Binding a mixed charged and aromatic surface on an AhpC/TSA family protein

A binder for this site on the AhpC/TSA family protein of Thermoflexibacter ruber has to cover aromatic and aliphatic side chains lying among acidic and basic ones. The chemical problem is to exclude water from the nonpolar surface without stranding the neighbouring charges.

Target sequence: MKKICKNRFPKILFFIQTLFIVSCISTSKDPEQEYINFKKFLQEEVKLRQSSKNRYLIFLLREENCSCKEANLHFVNKIIENNTDFDIVIIVKKEKDSKIQNAFTAKDRVLTYFEDETKLLEKHGNIFVVDKVFVLENEKLTRVFHLDKEHYEDIEKFLNVADE

Starting binder, 79 residues: SPSEELKEALKEAFKSDRGREFFIIVFSKYPLGDDKLSKAVYKFLKKMGFDISLETVKEGLKEFSESGEDDIIEYLDKQ

This is the structural model for those sequences.
């Protein structure tokens, strides 16, 4: 059952739409606070494990928009399969009927797989419009990329992933 | 020049963890020609105590975009 449907409750739908718009506008105004909130989410909800490499690739994936299309998932699998220098973390904003966990072919190479089913990321004030990759080295942010077709080459060059 | 004035401000701000994190985030959100980027960079530099105009930030980012540099975070990391 797809759940676009809050239209059985038109008054509630309008209220929810209004809240979503206000929330999105509020959280997108301050990139500094957005990242502070994201760090708290990583610490408090994901509980990121200590890595022997001290280098993380964190894929933040949103299943409900075009960023969860096959291209992004195929790209992430390519990176997981070919990357040995970073510990991989996958964070998914999951919908109820999602089978996205079945899309990852090399799960044994993933340090942490986290599904956000109760909107914990949003509760921390993080409304991400696009999929992203965060690079953390020794607890410091070194890069952030949009994860889409326009940025695949930039990500691959940074990671030195050979392209066939 | 606007590009050199901006580069000096960015290099100095990038020395702190706060500045580094902010620029890594904000340059990942917006392309160099986006007015939202210029406004965000301007506001942050003013908060950090830099005396730089929005116009200088806009022109500096435009000049950087046209200079053939690979990307601005990579440039700042090399400084």
């Amino acid at each position: 059952m797809k759940k676009i449907c809050k239209n059985r409750f038109p008054k509630i739908l309008f209220f929810i739409q209004t809240l979503f718009i206000v929330s999105c506008i509020s959280t997108s105004k301050d990139p500094e606070q957005e990242y502070i909130n994201f760090k708290k989410f990583l610490q408090e909800e994901v509980k990121l494990r200590q890595s022997s490499k001290n280098r993380y690739l964190i894929f933040l994936l949103r299943e409900e928009n075009c960023s969860c299309k096959e291209a992004n998932l195929h790209f992430v699998n390519k990176i997981i399969e070919n990357n040995t220098d970073f510990d991989i973390v996958i964070i998914v904003k999951k919908e109820k009927d999602s089978k996205i966990q079945n899309a990852f072919t090399a799960k044994d190479r993933v340090l942490t797989y986290f599904e956000d089913e109760t909107k914990l990321l949003e509760k921390h004030g993080n409304i991400f419009v696009v999929d992203k990759v965060f690079v953390l080295e020794n607890e410091k942010l070194t890069r952030v990329f949009h994860l889409d077709k326009e940025h695949y080459e930039d990500i691959e060059k940074f990671l030195n992933v050979a392209d066939e | 020049s606007p590009s050199e004035e901006l580069k000096e401000a960015l290099k100095e701000a990038f020395k702190s963890d706060r500045g580094r994190e902010f620029f890594i985030i904000v340059f990942s959100k917006y392309p160099l020609g986006d007015d939202k980027l210029s406004k965000a960079v301007y506001k942050f530099l003013k908060k950090m105590g830099f005396d730089i105009s929005l116009e200088t930030v806009k022109e500096g980012l435009k000049e950087f975009s046209e200079s053939g540099e690979d990307d601005i975070i990579e440039y700042l990391d090399k400084q």

All structures and outcomes here are computed, so the verdicts describe predicted interface quality, with no experiment behind them.

The starting binder laid its second helix across a target helix bearing Pro31 to Phe38 and a target strand running from Lys140 to His146. Each mutant was made from, and compared with, the best design so far, called the template. Mutations always refer to the binder.

The first mutant combined Arg20Glu and Phe22Leu. Arg20 had grazed target Leu141 and Thr142, while Phe22 rested against target Pro31 and Glu32. Our calculations indicated that the pair strongly disfavored complex formation. No reliable pose emerged, so the cause could have been the charge reversal, the lost ring or both.

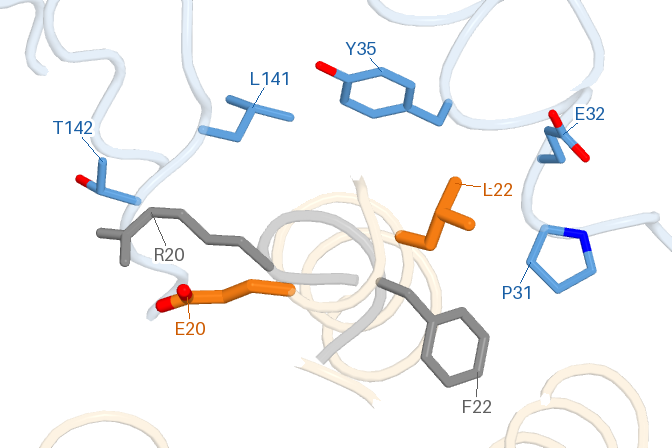
Phe22Leu and Arg20Glu near target Pro31, Glu32, Leu141 and Thr142, with old side chains gray, new ones orange and target residues blue. Here and below, any dashes link polar atoms that lie close in one sampled model; some don't hold up in repeat predictions, and the text doesn't count them.

Next came Ile25Phe and Val26His. Ile25 had packed against target Tyr35 and Leu141, and Val26 only just reached target Pro31. The modelled interface was plausibly more stable, and this mutant became the template. In a shifted pose, Phe25 added target Glu34, Phe38 and Phe134 to its partners, while His26 lay against target Pro31 and Glu34 and hydrogen-bonded to the Pro31 backbone. The ring probably filled the aromatic patch more fully, although the histidine may have contributed as much.

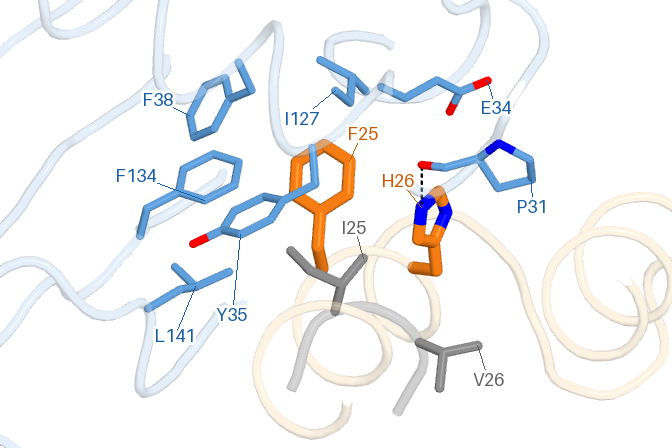
Ile25Phe and Val26His among target Pro31, Glu34, Tyr35, Phe38, Phe134 and Leu141.

Pro31Asn and Lys47Phe changed a binder loop proline with no steady partner and a third-helix lysine that formed salt bridges with target Asp30 and Glu32. In predicted binding, the mutant was far inferior to the template. Asn31 merely brushed target His146, and Phe47 made no lasting contact. Removing a positive charge from beside two carboxylates was a likely cost.

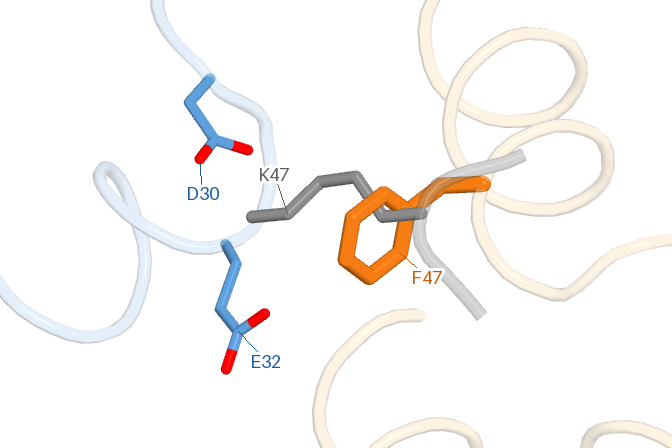
Lys47Phe with target Asp30 and Glu32.

Lys29Gly was paired with Asp70Lys. Binder Lys29 had formed a salt bridge with target Glu34, whereas Asp70 sat in a loop without a regular partner. The calculations indicated that these mutations weighed heavily against complex formation. Gly29 and Lys70 scarcely reached target His146 and Asp154, respectively, and binder Ser28 lost its backbone hydrogen bond to target Lys132. Besides removing a charge, glycine may have loosened the end of the helix.

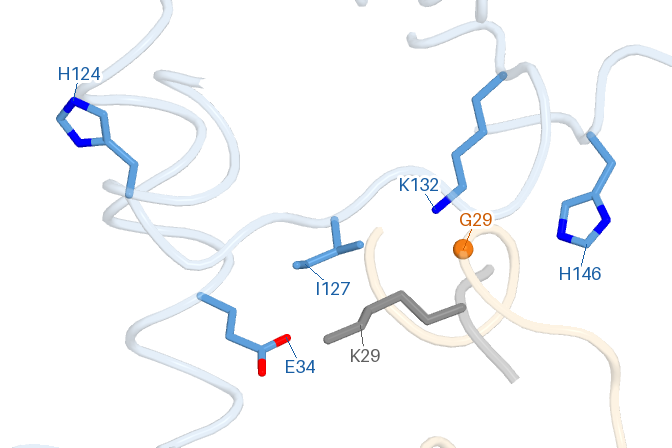
Lys29Gly with target Glu34, Ile127, Lys132 and His146.

Lys29Gly was then tried with Tyr30Ile, changing the partner of target Glu34 and an adjacent loop tyrosine that had no steady contact. The predicted interface was plausibly less stable. Ile30 found no partner, Gly29 grazed target His146, and the bond to target Lys132 again disappeared. The shared losses suggested a cost from the glycine, while the smaller penalty implied that the accompanying mutation also mattered.

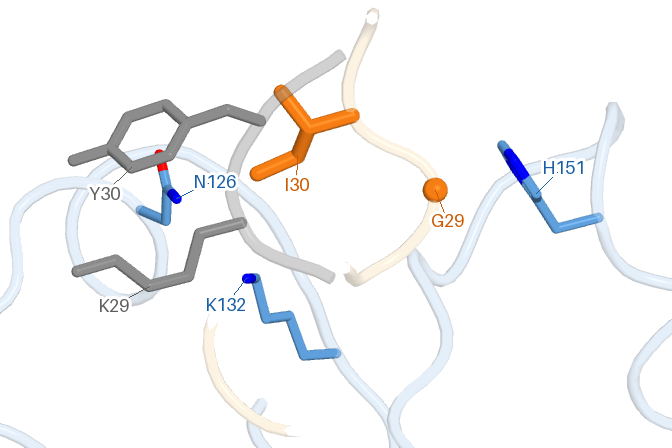
Lys29Gly and Tyr30Ile near target Asn126, Lys132 and His151, with the old binder superposed on the new pose.

Glu21Arg and Phe25Ala altered the middle of the second helix. Glu21 had hydrogen-bonded to target Tyr35 and the Leu141 backbone and lain against target Lys140, while Phe25 occupied the aromatic patch. The mutant was predicted to be a far poorer binder than the template, and it could not be placed with confidence. Alanine would leave the patch largely empty and arginine would bring positive charge near a target lysine, but the two effects could not be separated.

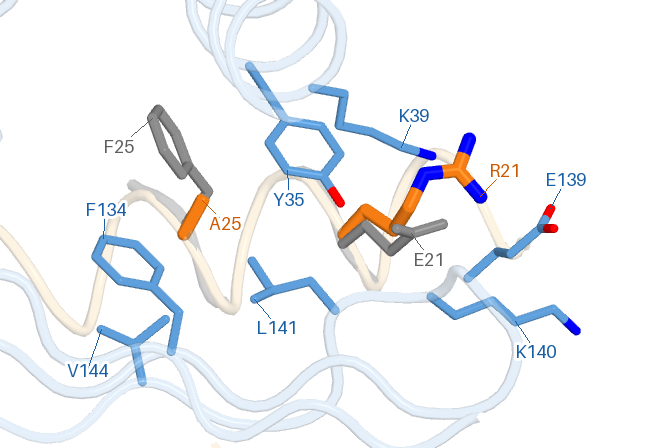
Phe25Ala and Glu21Arg, laid onto the template's pose, near target Tyr35, Lys39, Phe134, Lys140 and Leu141.

Tyr30Asp and Lys47Gln replaced the unengaged loop tyrosine and the lysine that bridged target Asp30 and Glu32. By our calculations, complex formation was strongly disfavored, and no trustworthy pose resulted. Both mutations made the binder more negative, which may have suited that acidic stretch poorly.

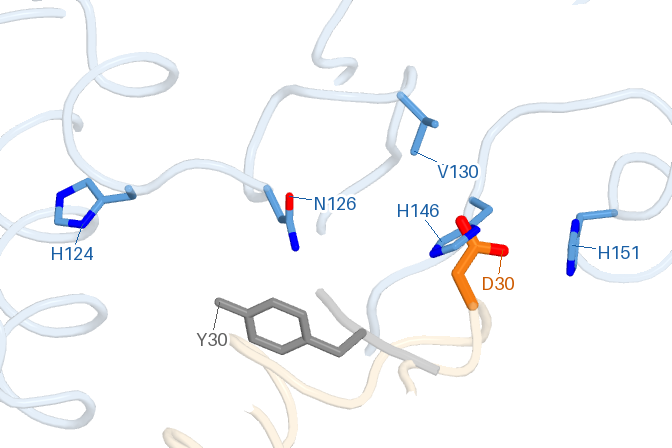
Tyr30Asp, laid onto the template's pose, near target His124, Asn126, His146 and His151.

Phe22Tyr and Tyr30His added a hydroxyl to the ring lying on target Pro31 and Glu32 and exchanged the same loop tyrosine. The computed interface was plausibly much less stable. Yet Tyr22 kept both partners and His30 had none, so the contacts did not explain the result.

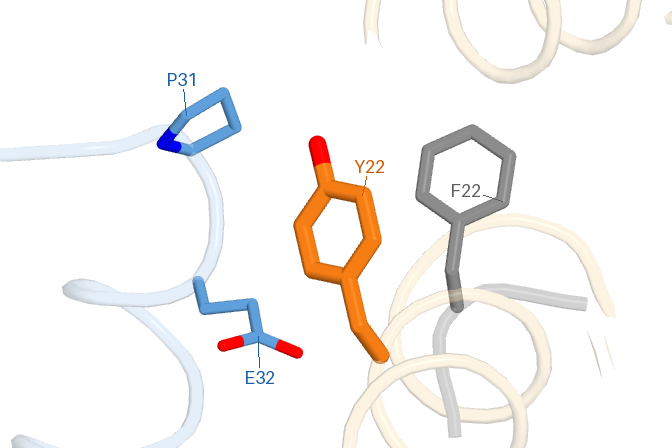
Phe22Tyr beside target Pro31 and Glu32, with the old binder superposed on the new pose.

Glu21Leu and Phe25Trp replaced the glutamate bonded to target Tyr35 and Leu141 and enlarged the ring in the aromatic patch. For predicted binding, this left the mutant far below the template. Trp25 added target Pro31 and Phe128 and a hydrogen bond to Glu34, while Leu21 rested on target Glu32 and Tyr35 without the former hydrogen bonds. The pose shifted, and binder His26 lost its bond to the target backbone. The extra packing apparently failed to repay the disturbed polar contacts.

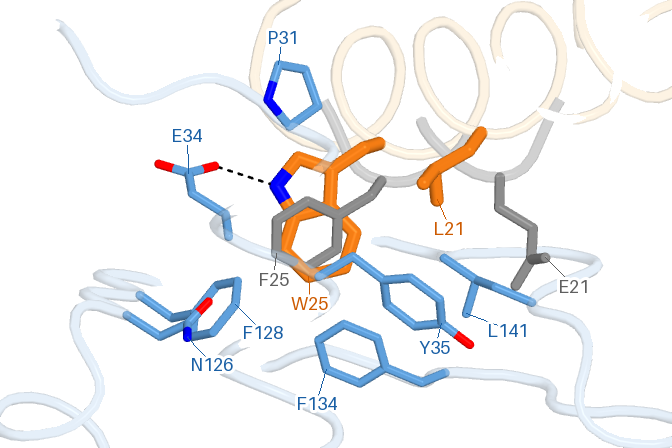
Phe25Trp and Glu21Leu among target Pro31, Glu34, Tyr35, Phe128, Phe134 and Leu141.

Lys29Gln and Tyr30Ala changed the lysine paired with target Glu34 and its unengaged neighbour. Our calculations indicated that they greatly disfavored association. Gln29 leaned on target Phe128, Ala30 made no steady contact, and binder Glu21 lost its bond to the target Leu141 backbone. A neutral amide may be a poor substitute for the charge, though losing the tyrosine could also have affected the binder's fold.

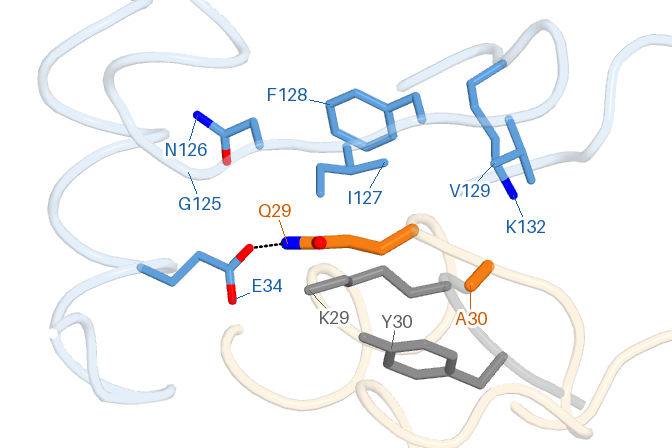
Lys29Gln and Tyr30Ala near target Glu34, Ile127, Phe128 and Lys132.

Glu21Asp and Ile24Met shortened the acid bonded to target Tyr35 and replaced the isoleucine lying along target Leu141, Thr142 and Arg143. The modelled interface was plausibly far less stable, with no dependable pose. Aspartate may have fallen short of its partners, or flexible methionine may have fitted the strand less well.

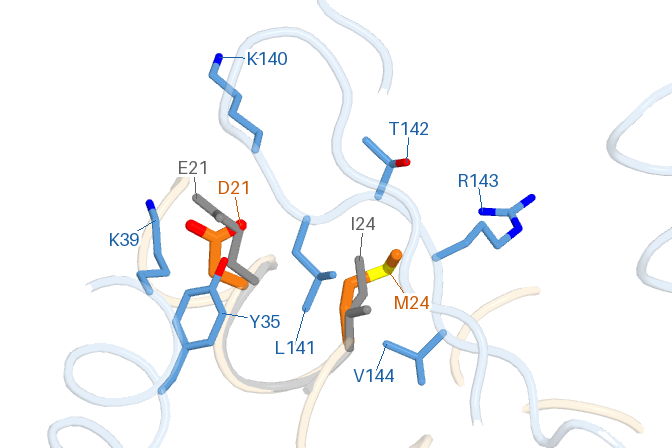
Glu21Asp and Ile24Met, laid onto the template's pose, near target Tyr35 and Lys140 to Val144.

Ser28Gly came with Lys43Leu. Ser28 had touched target Val144 and made backbone hydrogen bonds to target Lys132 and His146, while Lys43, in the third helix, lay against target Pro31. In predicted binding the mutant was superior to the template, and it took over that role. Gly28 kept only the Lys132 bond, Leu43 stayed on the proline, and binder Glu74 gained a salt bridge with target Arg143. Leucine may have suited the nonpolar proline ring better, or glycine may have eased the fit, but neither was tested alone.

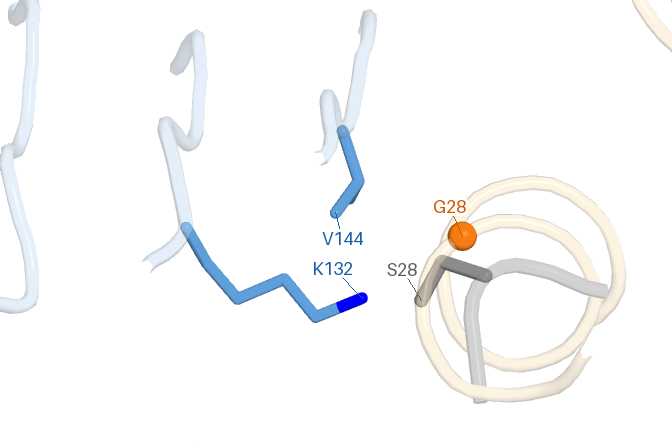
Ser28Gly with target Lys132 and Val144.

Pro31Asn and Lys47Phe were applied to this new template, where the binder proline still lacked a partner and Lys47 still bridged target Asp30 and Glu32. The calculations again indicated strongly disfavored complex formation. Phe47 held no contact, Asn31 grazed target Asp154, and the pose shifted, parting binder Lys29 from target Glu34. The repeat supported a role for the Lys47 salt bridges without excluding one for the proline.

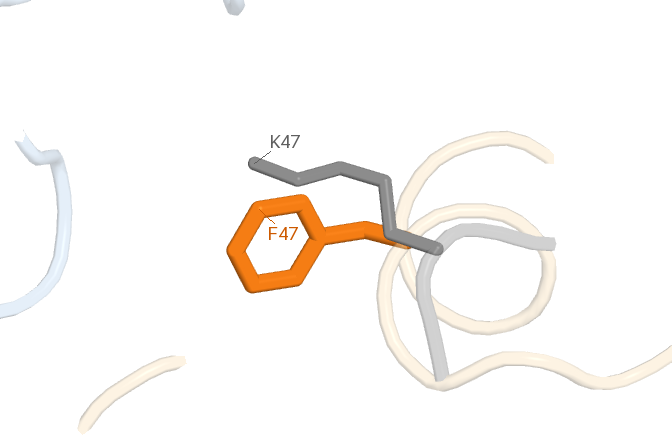
Lys47Phe, with the old binder superposed on the new pose and no target residue near enough to draw.

Lys29Gly and Asp70Lys also returned. Binder Lys29 now engaged target Glu34, Phe128 and the Ile127 backbone, while Asp70 remained unengaged. The predicted interface was plausibly much less stable. In a shifted pose, Gly29 made backbone hydrogen bonds with target Val144 and His146, and Lys70 paired with target Asp154, but binder Ala40 and Leu43 left target Pro31. The new bonds seemingly did not compensate for a weaker hold on the target helix.

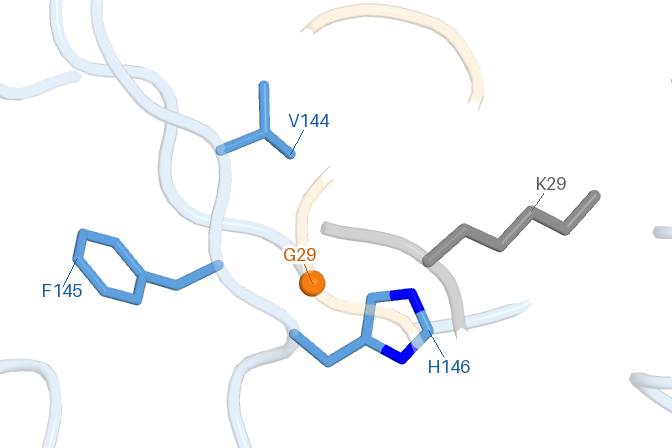
Lys29Gly near target Val144, Phe145 and His146, with the old binder superposed on the new pose.

Lys47Phe and Met48Tyr replaced the partner of target Asp30 and Glu32 and a neighbouring methionine with no steady contact. The mutant was expected to bind far less well than the template, and it gave no reliable pose. Lost salt bridges were again a reasonable explanation, although position 47 was never changed alone.

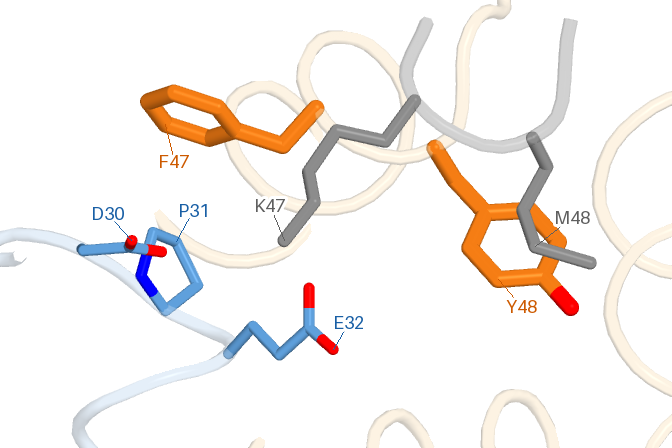
Lys47Phe and Met48Tyr near target Asp30, Pro31 and Glu32.

The best design carried Ile25Phe, Val26His, Ser28Gly and Lys43Leu. Its interface was confidently modelled and predicted to be far better than that of the starting binder.

Final sequence: SPSEELKEALKEAFKSDRGREFFIFHFGKYPLGDDKLSKAVYLFLKKMGFDISLETVKEGLKEFSESGEDDIIEYLDKQ

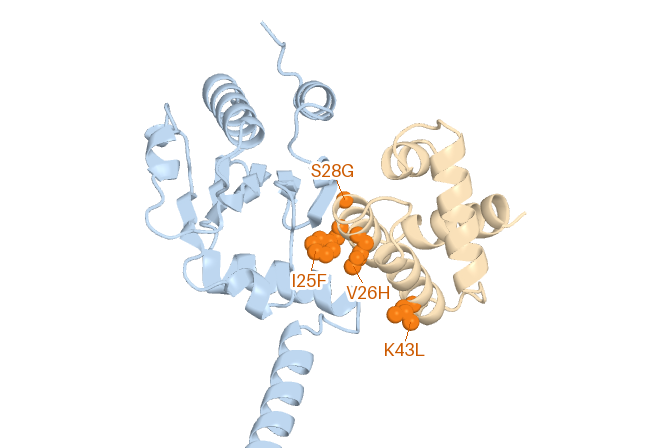
The final complex, with the target pale blue, the binder pale orange and side chains that differ from the start as orange spheres.

The predictions favor a binder helix that places phenylalanine at position 25 among target Tyr35, Phe38, Phe128, Phe134 and Leu141. Around it they favor binder Ile24 on the strand, Glu21 hydrogen-bonded to target Tyr35, and binder Phe22, His26 and Leu43 around target Pro31, with glycine accommodated at 28. At the rim they favor complementary charges: binder Lys29 facing target Glu34, binder Lys47 and Arg18 at the acidic Asp30 and Glu32 stretch, and binder acids facing target Lys140 and Arg143. With the caution that every mutation came in a pair, they argue against removing the lysines at 29 and 47, replacing Glu21 or Phe22, or making position 25 much smaller or larger, even when doing so adds contacts.